# Substitutions in an antibody Fv against a DUF7674 family protein

The starting design was an antibody Fv that sat against the largely helical C-terminal region of its target, a DUF7674 family protein from Chitinophagaceae. Every structure and binding effect described here was computed, not measured.

Target sequence: MLNQYEVPALIADEFPEIREPLAKLSNNGNITKVVEVFARYTEENVHDHNLHIVEKCMKLADRIYVKGNEIVKNAIENVFIFSFSTMRHLCNRVEWRIIQARIPVTLYSTYIKQVNHSED

Starting design: VH: EVQLVESGGGLVRPGRSLRLSCTVSGFKRGFPIISWVRQAPGKGLEWISFINSKKYGATKEYAASVKGRFTISRDDSKNIAYLQMNSLKTEDTAVYYCTRNKTGPGLPGIPIGMDVWGQGTTVTVSS VL: DIQMTQSPSSLSASVGDRVTITCRTSQDTDDLLAWYQQKPGKAPKLLIFDDTILKTGVPSRFSGSGSGTVFTLTISSLQPEDFAAYYCQQNDPTSLTFGQGTRLEIK

Backbone model:
């Protein structure tokens, strides 16, 4: 299983432009803040219409989610998947359908459960 | 479980005032976004007013049909939302529902659907 | 100010039929669409929100679709409990306008 200390390097290797902020976080195991950096990067690329990069983010998030230990899985659920509602707001309906079609089923099914139970 | 209960309906003459209450219970993270929706006899649903959560400024919106006459408010310490209805007209005759507006996980303060409804309270405005 | 127009206003159908109800908005917005079911004497019930997402507990025979200014609610195989009024609603943060409704009756 993938642990919280392995995740920063995994993300930085795929997305070198966020390597520096991830490196600042890697020595304390704060997986929530690591995934926050990753989620904000993904949101920026949604806003900027960089859909190829968004798809790469979704695929990596899925791999981290599926292979992660419980702490890593919780961070992906509560930060990355949680931000899908924000991503929907950052693009138009046509762009969202393109992105939605590229979201791995594992992540999207979790999102559907979250949004149905997001009342408190 | 989340519950909404309306009260304060009744028979009033045109030009008079009435205050509806919506008592909210079962919410774990505080008092939610509340809307009022009305339905005249044999007619469709009409959204009336919306008040956001206190965290997002308790901002208020009104349908054009009631703007200037109705005032929505909330008292988070009592878990009650109010609809003050002034200058009532016969066309205000309806069942009044309070509703909770669901939001997305990352979209605080933005309503995406009314997922909890009260049973309604009847307001009749007639001479 | 966005107007929501549903069609048809009234529809008769038989159990097992495929039924489609259309909602047209007066302008193209990115606001999320919701669909509600209301039975006589009861409060409305949320079926679908965010254009296509089913509320938990809503049968999978219900689906939502559409884009631009035209949105549809589809019931793939009508059941006896589906005879009700149906409303679409747009969720502009400044206005939560409902369509005028569609009454679905047993044939």
């Amino acid at each position: 299983m993938l642990n919280q200390y392995e995740v920063p390097a995994l993300i930085a290797d795929e997305f070198p432009e966020i390597r520096e902020p991830l490196a600042k976080l890697s020595n304390n195991g704060n997986i929530t803040k690591v995934v926050e950096v990753f989620a904000r990067y993904t949101e920026e690329n949604v806003h900027d219409h960089n859909l190829h990069i968004v798809e790469k983010c979704m695929k990596l998030a899925d791999r981290i989610y599926v292979k992660g230990n419980e702490i890593v899985k919780n961070a992906i659920e509560n930060v990355f998947i949680f931000s899908f509602s924000t991503m929907r707001h950052l693009c138009n309906r046509v762009e969202w359908r393109i992105i939605q079609a590229r979201i791995p089923v594992t992540l999207y099914s979790t999102y559907i459960k979250q949004v149905n139970h997001s009342e408190d | 479980e989340v519950q909404l209960v309306e009260s304060g309906g009744g028979l009033v003459r045109p030009g008079r005032s009435l205050r509806l209450s919506c008592t909210v219970s079962g919410f774990k993270r505080g008092f939610p976004i509340i809307s009022w929706v009305r339905q005249a006899p044999g007619k469709g649903l009409e959204w009336i007013s919306f008040i956001n959560s206190k965290k997002y400024g308790a901002t208020k919106e009104y349908a054009a049909s009631v703007k200037g006459r109705f005032t929505i408010s909330r008292d988070d310490s009592k878990n009650i939302a109010y609809l003050q209805m002034n200058s009532l007209k016969t066309e205000d005759t309806a069942v009044y529902y309070c509703t909770r507006n669901k939001t997305g996980p990352g979209l605080p303060g933005i309503p995406i659907g009314m997922d909890v409804w009260g049973q309604g309270t009847t307001v009749t405005v007639s001479s | 100010d966005i107007q929501m127009t549903q069609s048809p206003s009234s529809l008769s159908a038989s159990v097992g039929d495929r039924v489609t109800i259309t909602c047209r908005t007066s302008q193209d917005t990115d606001d999320l669409l919701a669909w509600y079911q209301q039975k006589p004497g009861k409060a409305p019930k949320l079926l679908i929100f965010d254009d296509t997402i089913l509320k938990t507990g809503v049968p999978s025979r219900f689906s939502g679709s559409g884009s631009g200014t035209v949105f549809t609610l589809t019931i793939s195989s009508l059941q006896p409990e589906d005879f009700a009024a149906y409303y679409c609603q747009q969720n502009d943060p400044t206005s939560l306008t409902f369509g005028q409704g569609t009454r679905l009756e047993i044939k």

Numbering is sequential along each chain. Binder residues are marked heavy or light, and all others belong to the target. The heavy-chain CDR3 loop reached from target F82 and H89 to the tail that ends in S118, E119 and D120. Light CDR1 met target R88, N92 and R93, while light CDR2 and nearby framework lay against I112, V115 and N116 and also reached R93 and R97.

Trial 1. Heavy I112M left predicted binding essentially unchanged. The isoleucine, in CDR3, had only grazed target V115, and the more flexible methionine found no lasting contact, so there was apparently little to lose. The starting sequence remained the working design.

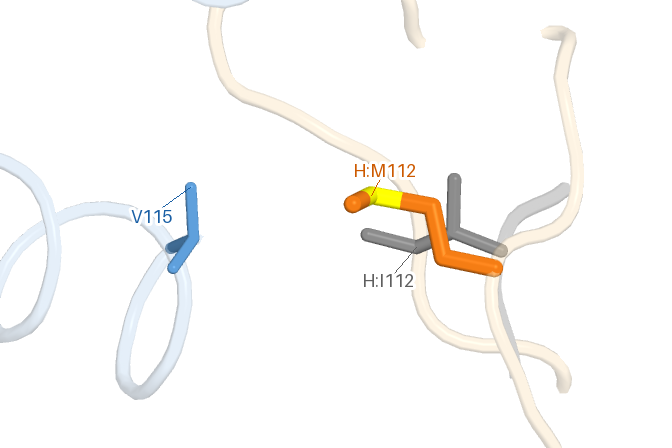
Heavy I112M beside target V115, with the old side chain in gray, the new one in orange and the target in blue. Dashes in these pictures mark polar contacts in a single prediction; only those that persist from model to model count as bonds in the text.

Trial 2. Light L32N made little difference to predicted binding and was not kept. The leucine had rested against target R88, whereas the polar asparagine only brushed R88 and R93. A new salt bridge between light D28 and target R93 may have offset the lost packing.

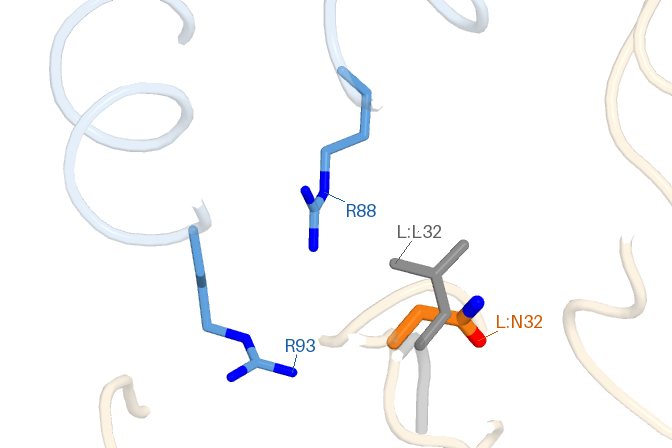
Light L32N with target R88 and R93.

Trial 3. Heavy K102D was expected to hurt binding badly and was discarded. The lysine, in CDR3, had hydrogen-bonded to the backbone of target V115 and N116. Aspartate is shorter, cannot donate such bonds, and would bring negative charge near the acidic tail. That explanation is an inference, since the variant could not be placed reliably on the target.

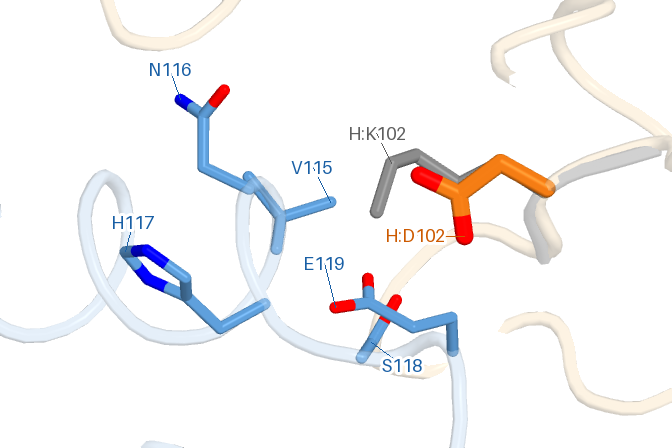
Heavy K102D laid onto the earlier design's pose, with target V115 through E119.

Trial 4. Together, heavy K102H, light D28Q and light F49A greatly reduced predicted binding and were dropped. No dependable binding arrangement emerged. The set removed the lysine that bonded to the target backbone and a framework ring that covered target V115 and N116. Either loss seems more serious than that of light D28, which hardly reached target R93, but their effects could not be separated.

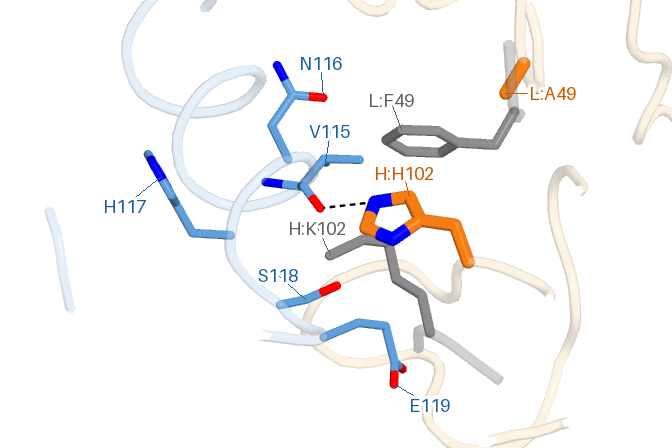
Heavy K102H and light F49A with target V115 through E119.

Trial 5. Heavy G104W improved predicted binding and was carried into the working design. The glycine had made only glancing contact with target S85, V115 and S118, while the broad indole ring lay against S85, H89 and V115, probably filling unused space beside CDR3. Heavy K102 also exchanged its backbone bond at target V115 for one at S118 and gained a salt bridge to D120. Heavy R100 and heavy P105 lost their packing with target E119 and Q114, respectively.

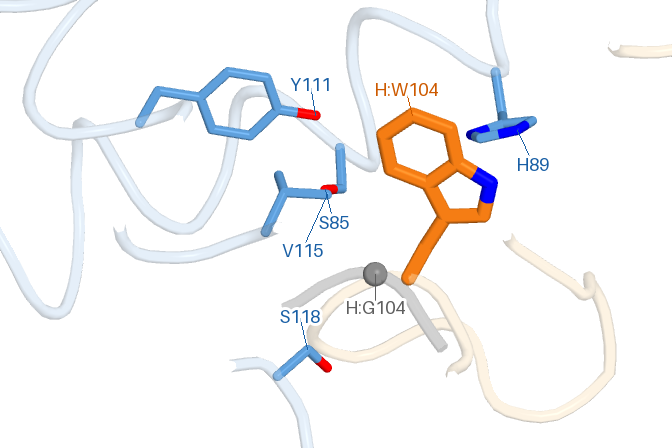
Heavy G104W among target S85, H89, Y111, V115 and S118.

Trial 6. With heavy K102L, light D50L and light I53L, predicted binding was sharply reduced, and the working design stood. The complex was too uncertain to show new contacts. Leucines could not reproduce the salt bridges from heavy K102 to target D120 and from light D50 to target R88, a plausible source of the damage. The change at light I53, against target I112, was chemically milder but may have contributed.

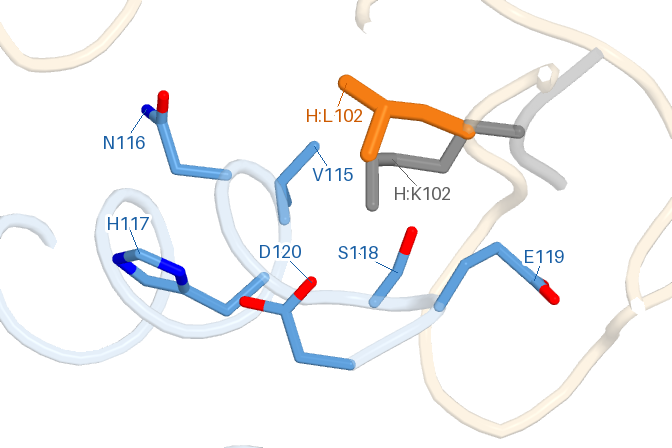
Heavy K102L with target V115 through D120.

Trial 7. Heavy R100I, G106R and I110P were jointly expected to hurt severely and were set aside. Heavy R100 had skimmed target E119 and D120, heavy G106 had skimmed F82, and heavy I110 had leaned on H89. The variant had no well-defined position on the target. Replacing a flexible glycine and adding a rigid proline might have distorted CDR3, though no single substitution could be blamed.

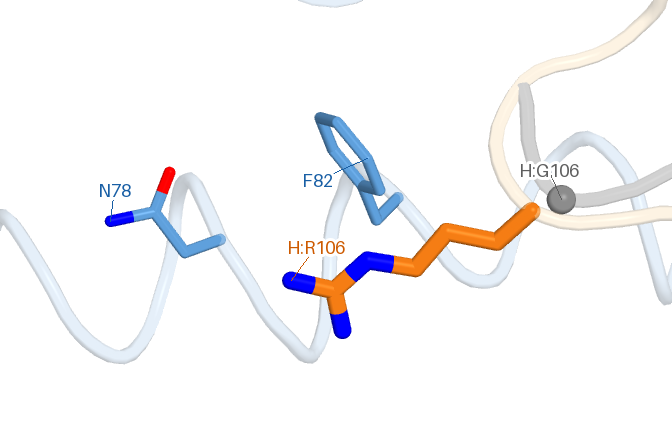
Heavy G106R near target N78 and F82.

Trial 8. Light K55L reduced predicted binding and was not retained. Both side chains made only marginal contact with target N116, so the local contacts did not explain the result. Elsewhere, heavy K102 let go of target S118 and D120 and returned to the V115 backbone, which suggests an indirect effect on how the tail was held.

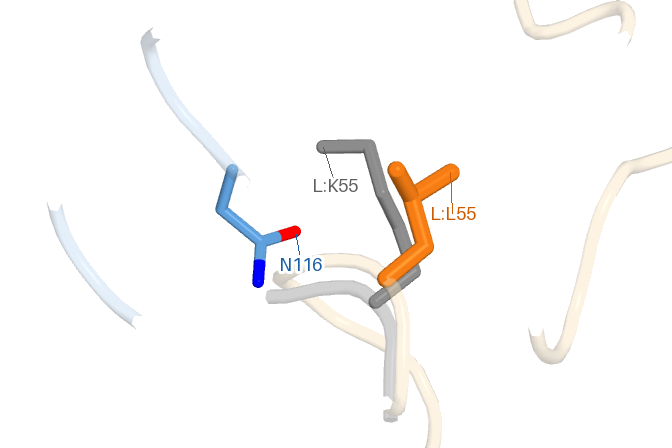
Light K55L beside target N116.

Trial 9. Combining heavy P105S, heavy L107I and light I53L reduced predicted binding by a wide margin, and none was kept. The proline had nestled among target F82, V115 and S118, heavy L107 against S85 and H89, and light I53 against target I112. No trustworthy complex was obtained. Serine would give up proline's rigidity and nonpolar surface, although the altered branching of the other two side chains could also have mattered.

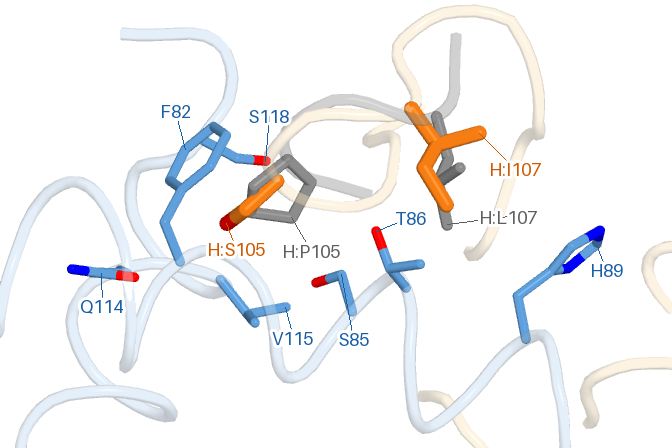
Heavy P105S and L107I with target F82, S85, H89, V115, S118 and their neighbours.

Trial 10. After light D31E, predicted binding was about the same, as the comparison with the working design showed, so the aspartate stayed. Both residues hydrogen-bonded to target R93 through their own backbone. Lengthening the acidic side chain by one carbon added no contact.

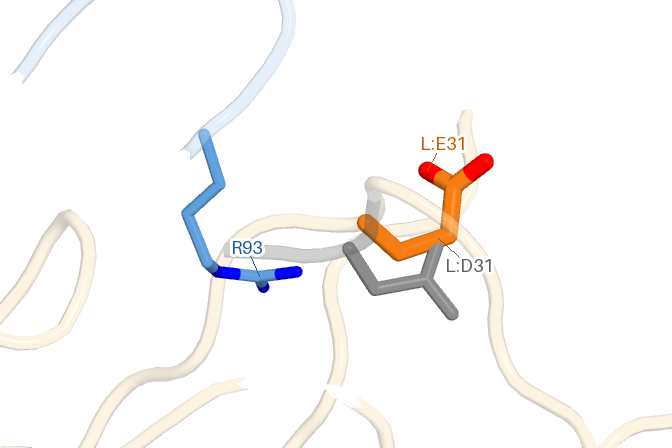
Light D31E beside target R93.

Trial 11. Heavy W104V strongly reduced predicted binding, so the tryptophan remained. Valine still touched target S85 but no longer lay against H89 or V115, and heavy K102 lost its salt bridge to D120. Hydrophobic character alone was apparently insufficient in a side chain too short to span the site.

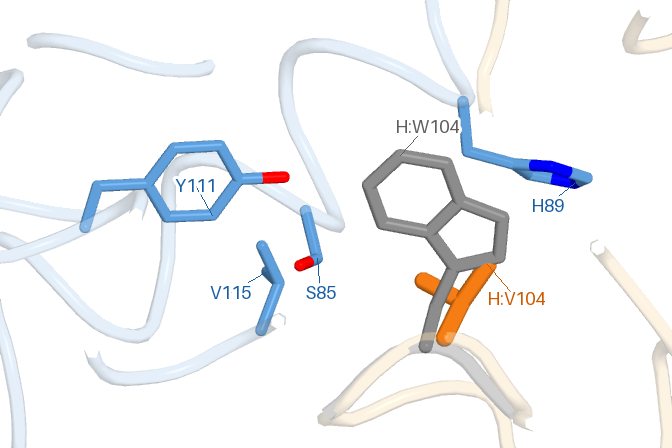
Heavy W104V among target S85, H89, Y111 and V115.

Trial 12. Heavy W104H was expected to hurt, though less than valine, and was not adopted. Histidine kept target S85 and V115 but lost H89. The contact between heavy I110 and H89 also disappeared, as did the salt bridge from heavy K102 to D120. Across the residues tried here, a flat ring seemed to suit the site, with the larger indole covering it best.

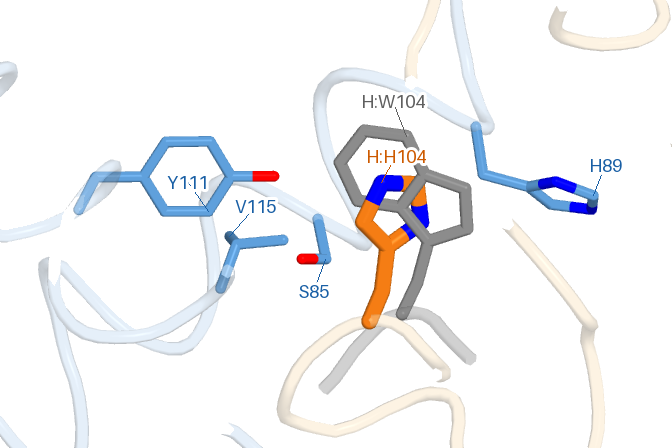
Heavy W104H among target S85, H89, Y111 and V115.

Trial 13. Light D31Y was expected to help, and it joined the working design. Its backbone bond to target R93 persisted, and the only new contact lay elsewhere, between heavy T103 and target E119. The tyrosine ring gained no partner of its own, so the contacts left the improvement largely unexplained.

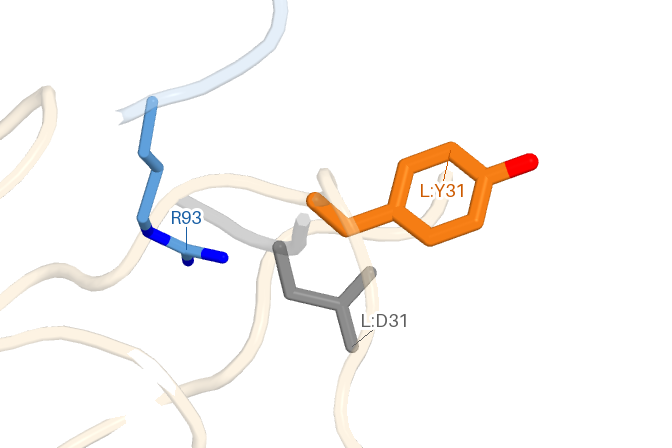
Light D31Y beside target R93.

Trial 14. With heavy L107H, heavy G109D and light K55R, predicted binding improved, and all three entered the working design. The histidine gave up the leucine's contact with target H89, stayed against S85, and met T86 with a hydrogen bond, a sensible match for two hydroxyl-bearing residues. The arginine, with its longer reach and several donors, bonded to both backbone and side chain of target N116, which lysine had scarcely reached. Heavy D109, like the glycine, made no stable contact. Meanwhile, heavy W104 traded target S85 for R88 and Y111, and heavy I112 settled against V115. The credit belongs to the set as a whole.

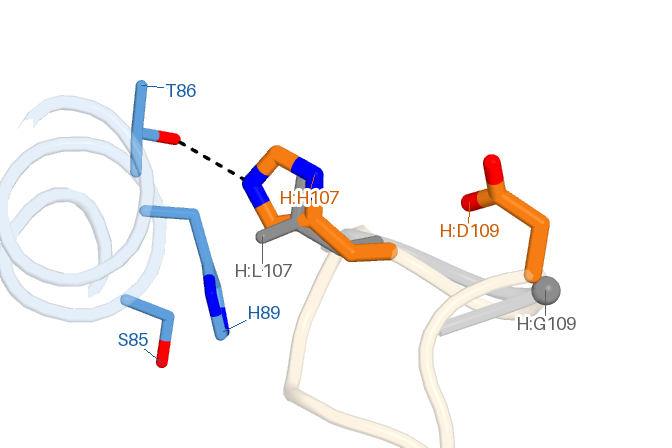
Heavy L107H and G109D with target S85, T86 and H89.

Trial 15. Heavy I110V, light Y31L and light F49M together reduced predicted binding and were rejected. The shorter valine nearly lost touch with target H89, and the methionine kept V115 but not the phenylalanine's contact with N116. The leucine preserved the backbone bond to target R93. Heavy I112 also came away from V115, so thinner packing may have outweighed the contacts regained elsewhere in heavy CDR3, though losing the tyrosine could have counted too.

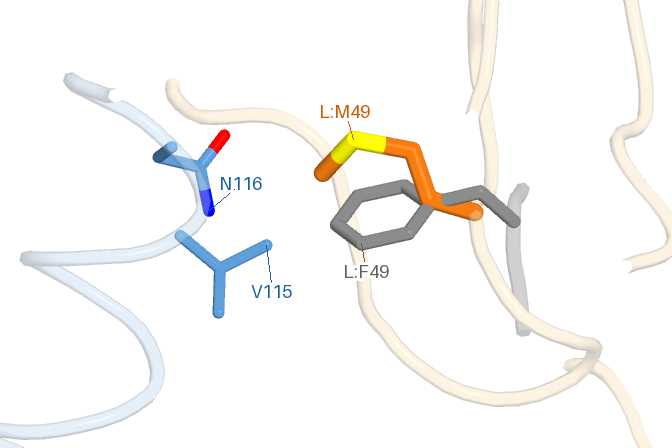
Light F49M with target V115 and N116.

The best design overall came from trial 14 and carried heavy G104W, L107H and G109D with light D31Y and K55R. Its predicted binding was greatly improved over the start, and its interface was modelled with confidence.

Final design: VH: EVQLVESGGGLVRPGRSLRLSCTVSGFKRGFPIISWVRQAPGKGLEWISFINSKKYGATKEYAASVKGRFTISRDDSKNIAYLQMNSLKTEDTAVYYCTRNKTWPGHPDIPIGMDVWGQGTTVTVSS VL: DIQMTQSPSSLSASVGDRVTITCRTSQDTDYLLAWYQQKPGKAPKLLIFDDTILRTGVPSRFSGSGSGTVFTLTISSLQPEDFAAYYCQQNDPTSLTFGQGTRLEIK

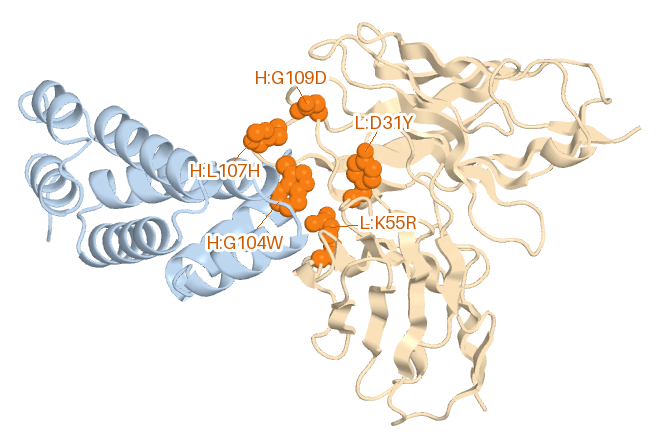
The final complex, with the target in pale blue, the binder in pale orange and the side chains that differ from the start as orange spheres.

The predictions favor a large aromatic side chain at heavy 104, where tryptophan finally spanned target R88, H89, Y111 and V115, and a long, positive hydrogen-bond donor at heavy 102, where lysine held S118 and D120. They also favor tyrosine over an acidic residue at light 31, for unclear reasons. On the weaker evidence of combined substitutions, they favor hydrogen-bonding side chains at heavy 107 and light 55, facing target T86 and N116, and retaining the nonpolar packing of heavy P105, heavy I110 and light F49. In the final model, acidic light D30, D50 and D51 complemented the target's basic patch of R88, R93 and R97. The changes to avoid, by these predictions, are a smaller residue at heavy 104, an acid at heavy 102, leucine at light 55, and combinations that strip salt bridges, trim packing or alter the prolines of heavy CDR3.